Researcher: Which surface of the target does this nanobody cover? The target is an mRNA interferase from Bacillota.

Target sequence: MTLTIKRGDIYYADLSPVVGSEQGGMRPVLVIQNNIGNKYSPTTIIAAITGRIEKPKMPTHVGITVEDGVSKNSVILTEQIRTIDKQRLKEKVTTLSASKMHAVDKALKISIHL

Starting nanobody: EVQLVESGGGVVQPGGSLRLSCAASGFTFSSYFMSWVRQAPGKGPEWVSSIDPEEIAALYADSVKGRFTISRDNSKNTLYLQMNSLRPEDTALYYCARDEHPLLRRKNLEELLHSSQGTLVTVSS

Modelled complex:
Amino acid sequence: MTLTIKRGDIYYADLSPVVGSEQGGMRPVLVIQNNIGNKYSPTTIIAAITGRIEKPKMPTHVGITVEDGVSKNSVILTEQIRTIDKQRLKEKVTTLSASKMHAVDKALKISIHL
Amino acid sequence: EVQLVESGGGVVQPGGSLRLSCAASGFTFSSYFMSWVRQAPGKGPEWVSSIDPEEIAALYADSVKGRFTISRDNSKNTLYLQMNSLRPEDTALYYCARDEHPLLRRKNLEELLHSSQGTLVTVSS
């Protein structure tokens, strides 16, 4: 694998096949794995992103907007994390700012009780 | 069965704006990536932009970034392309396409050009 993947990148990823309530299909995801792992491992860790923002806010949800480089207000779901092979990552959309990634870090700590 | 009908093209001066529309029917529009492709006189087809089914994000060719905005209205089965700051090199026949292989935007573009009539955009002084 020759992709240069960094923590904070948003990629379109092919998440099929899936089961039940898992997020599937070709969809944007946020790379949350550390960059040593991103450089040397065949896999990475991602958090799902959804455009469905109707549900009540949760402390594990982080909002992103057009100012962050997406087309529509969307939500990062830090409770929906997955290890995937890097081959599932297809196209880079944008990279989140350091300040937005600090919000992601706080939400991740809550999601996995750190 | 699948039908894609582009509209909104026309003649405009450099620096002007146009908004293209694409009416889709014959398939579940909200389930597919959608793309804009253009073909200038005497050139091969060029991918312009793509957007995911939920409209979370979009991809643009470097030549149009910052000037063009792709969007969609899934309730109306319609794809849009807002084109601002138009240049003479944007002159082309513009086609919308259902992307059967999402993010393979550089492959099989010639097949996409035969799926509809397109809408002509002419940018001239």

Modeller: It covers a patch of strands carrying target Y12, M26, R27, P28, E91 and V93, along with loops around target G51 and S71. Numbering runs sequentially along each chain, with no antibody scheme. All structures and outcomes here are predictions, untested by experiment.

Researcher: Binder L103 rests against target M26 and K90. What does L to I at position 103 do?

Modeller: It is predicted to be harmless, with no gain, so leucine stays. Isoleucine keeps the contact with target K90 and loses M26, which suggests that the latter matters little for this residue.

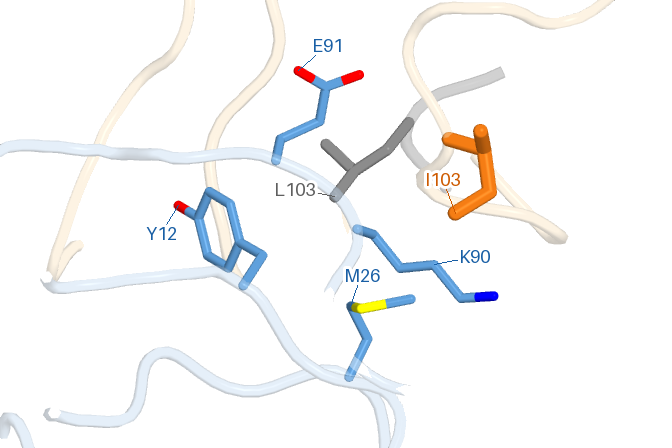
L to I at position 103, with the old side chain gray, the new one orange and target Y12, M26, K90 and E91 blue. These views use one predicted model apiece and draw its polar contacts as dashes; the text goes by what most predictions agree on, which may be fewer bonds.

Researcher: Binder A57 lies against target Y12 and V93, and its backbone hydrogen-bonds to that tyrosine. What about A to G at position 57?

Modeller: This is predicted to boost binding, and the design becomes the parent sequence, on which further mutations are made. Glycine gives up the packing but keeps the bond, and binder E55 gains a backbone hydrogen bond with target K72. Removing the methyl group may let the loop settle more comfortably.

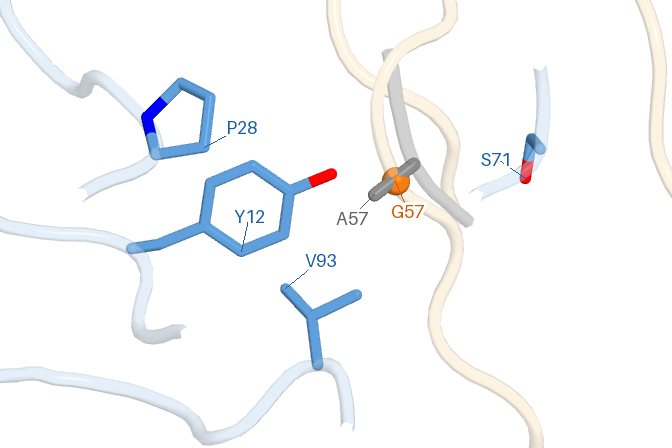
A to G at position 57, beside target Y12, P28, S71 and V93.

Researcher: And D to W at position 52? The aspartate both touches and hydrogen-bonds to target Y12.

Modeller: That design is far less likely to bind, by the model. It has no reliable placement on the target. Tryptophan probably crowds the tyrosine while removing its hydrogen-bond partner.

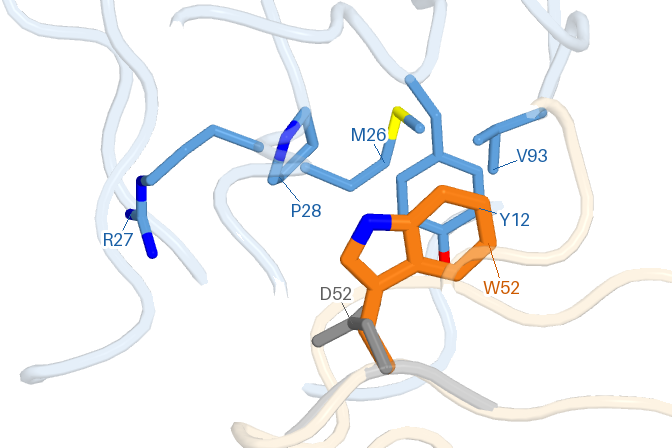
D to W at position 52, overlaid on the parent's pose, with target Y12, M26, R27, P28 and V93.

Researcher: Binder I56 nestles among target P28, I49, T50, G51 and S74, and pairs backbones with S71. How does I to T at position 56 fare?

Modeller: It is computed to be strongly unfavorable. No dependable complex emerges, but the smaller, more polar threonine presumably fills this largely nonpolar pocket poorly.

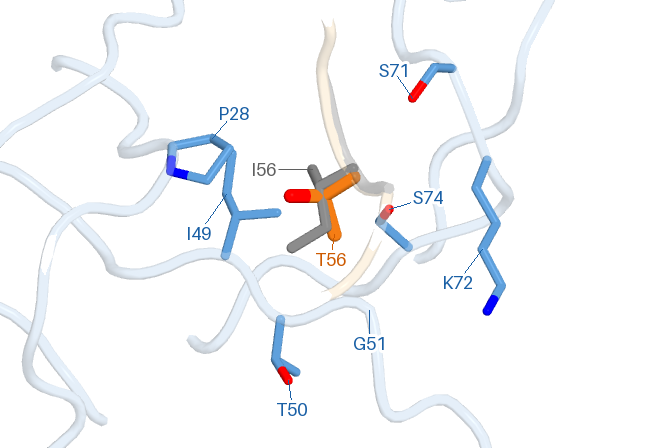
I to T at position 56, among target P28, I49, T50, G51, S71 and S74.

Researcher: What about E to G at position 55? The glutamate leans on target K72, and their backbones share a hydrogen bond.

Modeller: The design outperforms by a wide margin in silico and becomes the parent sequence. Glycine only grazes target S71 and K72, but the backbone of binder A58 gains a hydrogen bond to target Y12. Glycine allows backbone angles that strain other residues, so a better loop shape may outweigh the lost contacts.

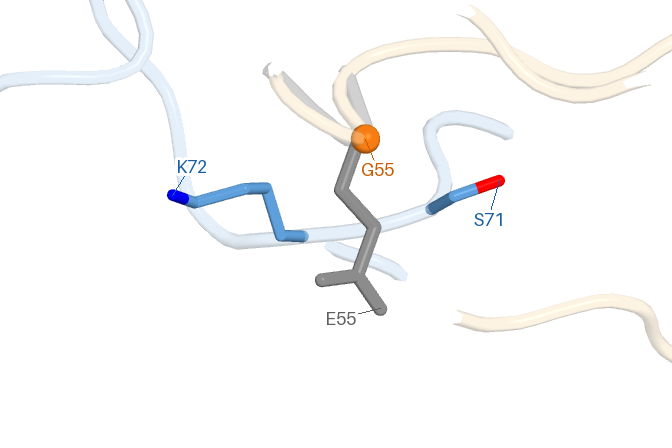
E to G at position 55, near target S71 and K72.

Researcher: Binder E100 just brushes target Q23. Does E to N at position 100 matter?

Modeller: It is computed to be neutral and is not kept. Asparagine makes no lasting contact with the target, so the charge here seems dispensable.

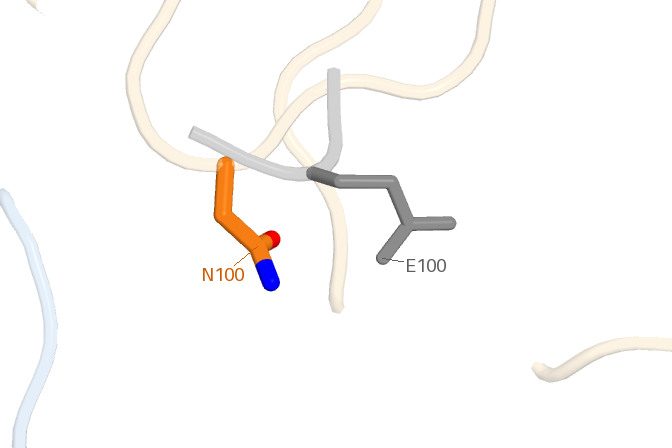
E to N at position 100, with the earlier binder overlaid on the new pose.

Researcher: What happens with G to N at position 55, where glycine skims target S71 and K72?

Modeller: The mutation is predicted to diminish binding sharply. Asparagine restores the packing and backbone bond with target K72, while binder A58 loses its bond to target Y12. This resembles the glutamate arrangement and supports the idea that loop shape counts for more than holding that lysine.

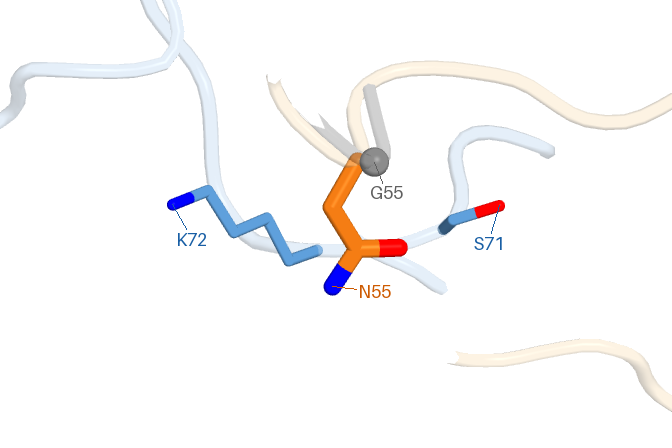
G to N at position 55, near target S71 and K72.

Researcher: Binder I51 has only glancing contact with target Y12 and S71. What about I to V at position 51?

Modeller: It underperforms in silico. Valine still brushes target Y12 but no longer reaches S71. So faint a contact hardly explains the result; isoleucine may support the loop from within the nanobody.

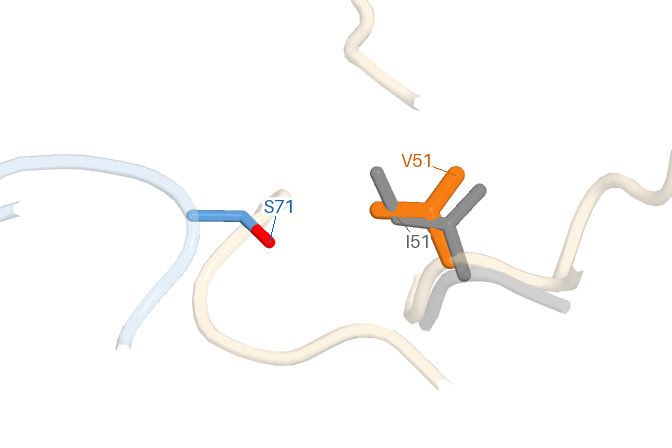
I to V at position 51, with target S71.

Researcher: And G to Y at position 55, again replacing the glycine that lightly meets target S71 and K72?

Modeller: Tyrosine is predicted to be very harmful. The nanobody finds no convincing docked position. Glutamate, asparagine and tyrosine differ in chemistry yet all trail glycine, which points to a need for backbone freedom or space.

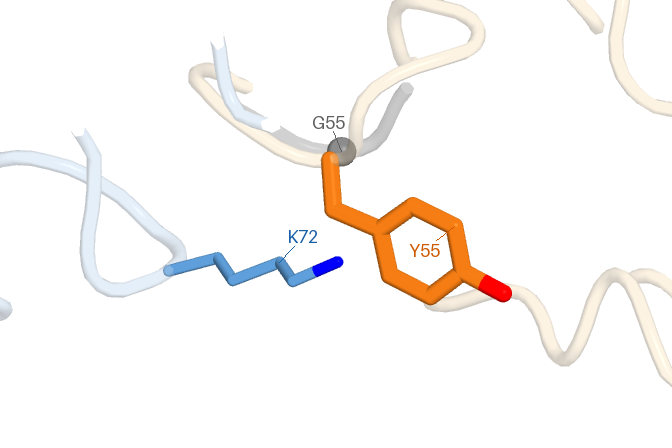
G to Y at position 55, beside target K72.

Researcher: Binder G57 hydrogen-bonds through its backbone to target Y12. What follows from G to S at position 57?

Modeller: By the model, the design is much less likely to bind, and its placement is uncertain. Since alanine also trails glycine here, even a small side chain may be too much.

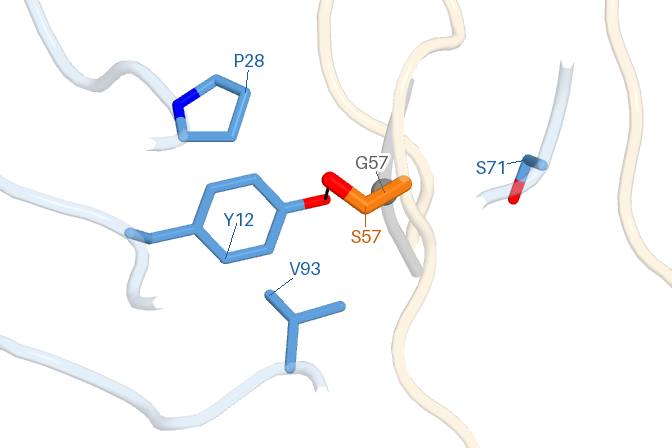
G to S at position 57, with target Y12, P28, S71 and V93.

Researcher: Binder S31 sits just within reach of target Q23. How about S to F at position 31?

Modeller: That is computed to be highly unfavorable. Phenylalanine makes no more than the same slight contact, and binder A58 loses its bond to target Y12. The bulky ring may shift the neighboring loop, though the local contacts do not show how.

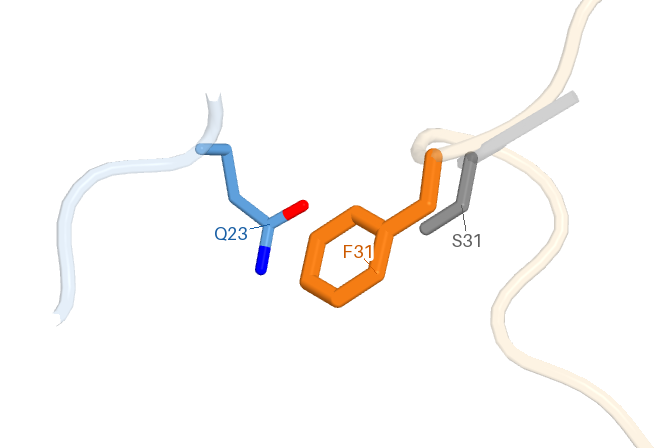
S to F at position 31, near target Q23.

Researcher: Binder R105 forms a salt bridge with target E91. What does R to S at position 105 do?

Modeller: It is predicted to be harmless, though no improvement, so arginine remains. Serine has no persistent partner on the target. The bridge apparently adds little, as is common when water competes for both charges.

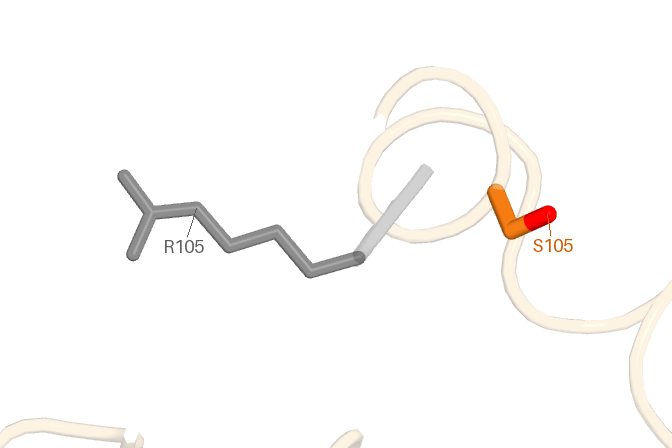
R to S at position 105, with the earlier binder overlaid on the new pose.

Researcher: In the current parent sequence, binder L103 lies against target Y12, M26, K90 and E91. What about L to R at position 103?

Modeller: This mutation is predicted to be helpful and joins the parent sequence. Arginine merely grazes target E91, with no salt bridge, while binder P102 now presses against target Y12, M26 and E91. The benefit may be indirect, with proline taking over the patch that leucine vacates. Isoleucine brings no such gain for the proline.

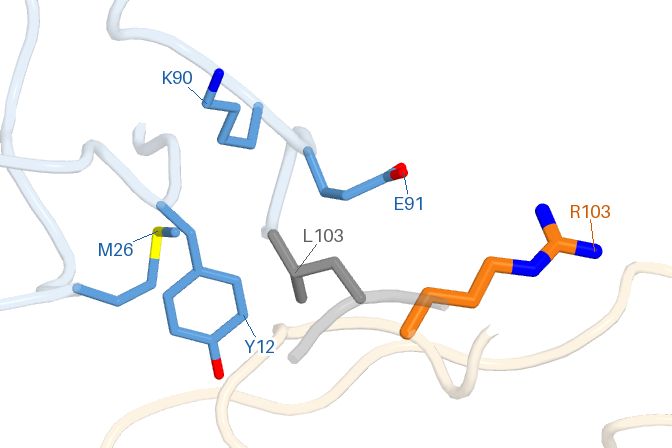
L to R at position 103, with target Y12, M26, K90 and E91.

Researcher: Binder A58 now makes only faint contact with target Y12, S71 and V93. And A to M at position 58?

Modeller: The design underperforms badly in silico. Methionine settles against target V70 and S71, the backbone of binder G55 bonds to target S71, and binder I56 reaches target V70. These added contacts do not explain the loss, though they may reflect a loop pushed into a less suitable position.

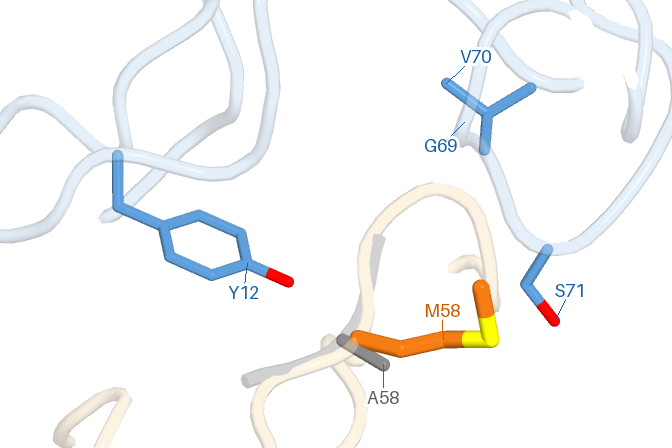
A to M at position 58, beside target Y12, G69, V70 and S71.

Researcher: Binder H101 has no consistent contact with the target. What comes of H to G at position 101?

Modeller: Predicted binding is essentially unchanged, and histidine stays. Glycine does not engage the target either, so this side chain seems to contribute little.

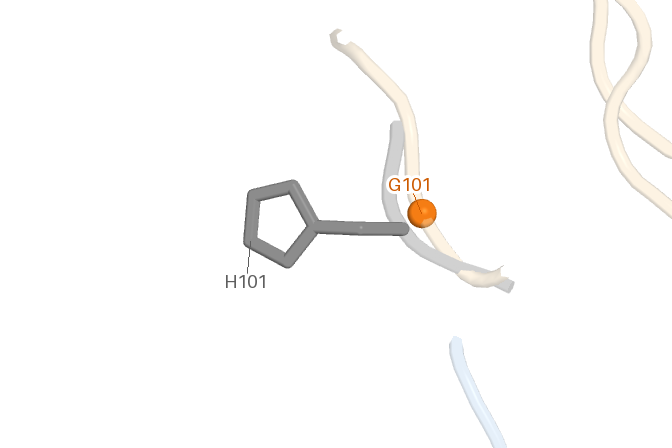
H to G at position 101 of the binder.

Researcher: Binder E54 forms a salt bridge with target R27 and hydrogen-bonds to the backbone of target G51, while its own backbone bonds to target K72. What about E to D at position 54?

Modeller: It is predicted to diminish binding. Aspartate keeps the links to target R27 and K72 but loses G51. Being one carbon shorter, it probably cannot reach both side-chain partners at once.

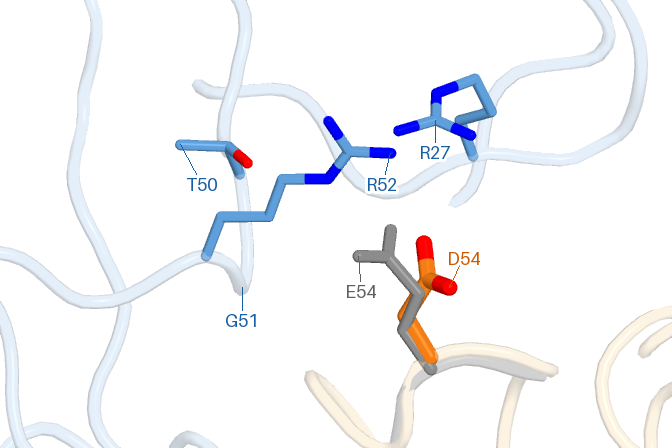
E to D at position 54, with target R27, T50, G51 and R52.

Researcher: How does G to I at position 57 fare, given the glycine's backbone bond to target Y12?

Modeller: It is computed to be very unfavorable. No trustworthy bound arrangement appears. As with alanine and serine, a side chain here probably obstructs the backbone's close approach to the target.

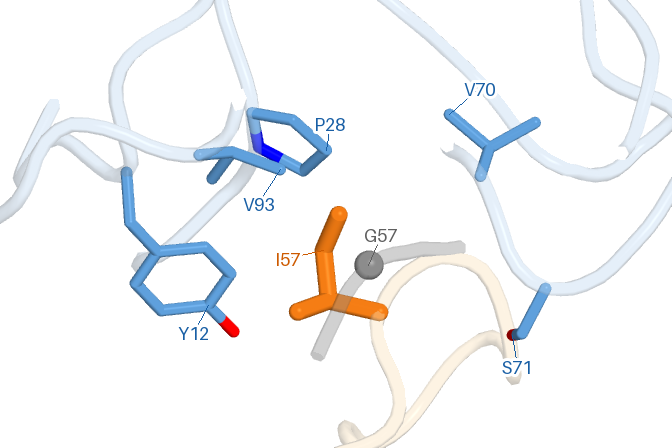
G to I at position 57, among target Y12, P28, V70, S71 and V93.

Researcher: Which design is best overall?

Modeller: It carries A to G at position 57, E to G at position 55 and L to R at position 103. It far outperforms the starting nanobody in silico, although confidence in its predicted interface is only moderate.

Final sequence: EVQLVESGGGVVQPGGSLRLSCAASGFTFSSYFMSWVRQAPGKGPEWVSSIDPEGIGALYADSVKGRFTISRDNSKNTLYLQMNSLRPEDTALYYCARDEHPRLRRKNLEELLHSSQGTLVTVSS

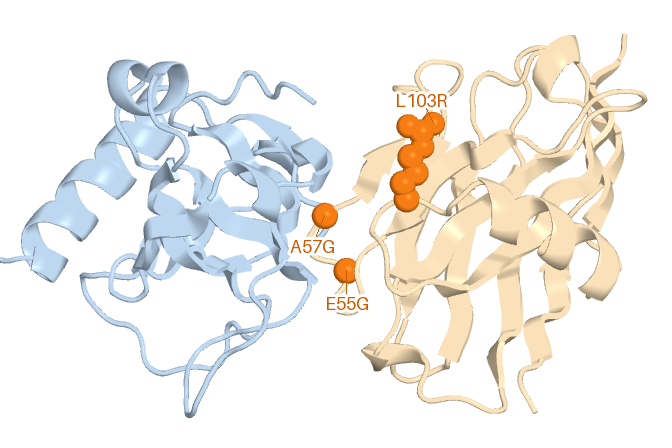
The whole final complex, with the target pale blue, the binder pale orange and the side chains that differ from the start as orange spheres.

Researcher: So what does this target want from a binder?

Modeller: The predictions favor surrounding target Y12, with nonpolar packing from binder F33, L59 and P102 and hydrogen bonds from binder D52 and the G57 backbone. They also favor a hydrophobic isoleucine at binder position 56, beside target P28, and a glutamate at 54, long enough to reach both target R27 and G51. Glycine is preferred at binder positions 55 and 57, and arginine at 103, perhaps because it lets the neighboring proline pack.

The tested mutations at binder positions 100, 101 and 105 make little predicted difference. The model disfavors side chains at binder positions 55 and 57, bulky replacements at 31, 52 and 58, and shorter ones at 51, 54 and 56. On this surface, a loop that fits appears to matter more than extra contacts.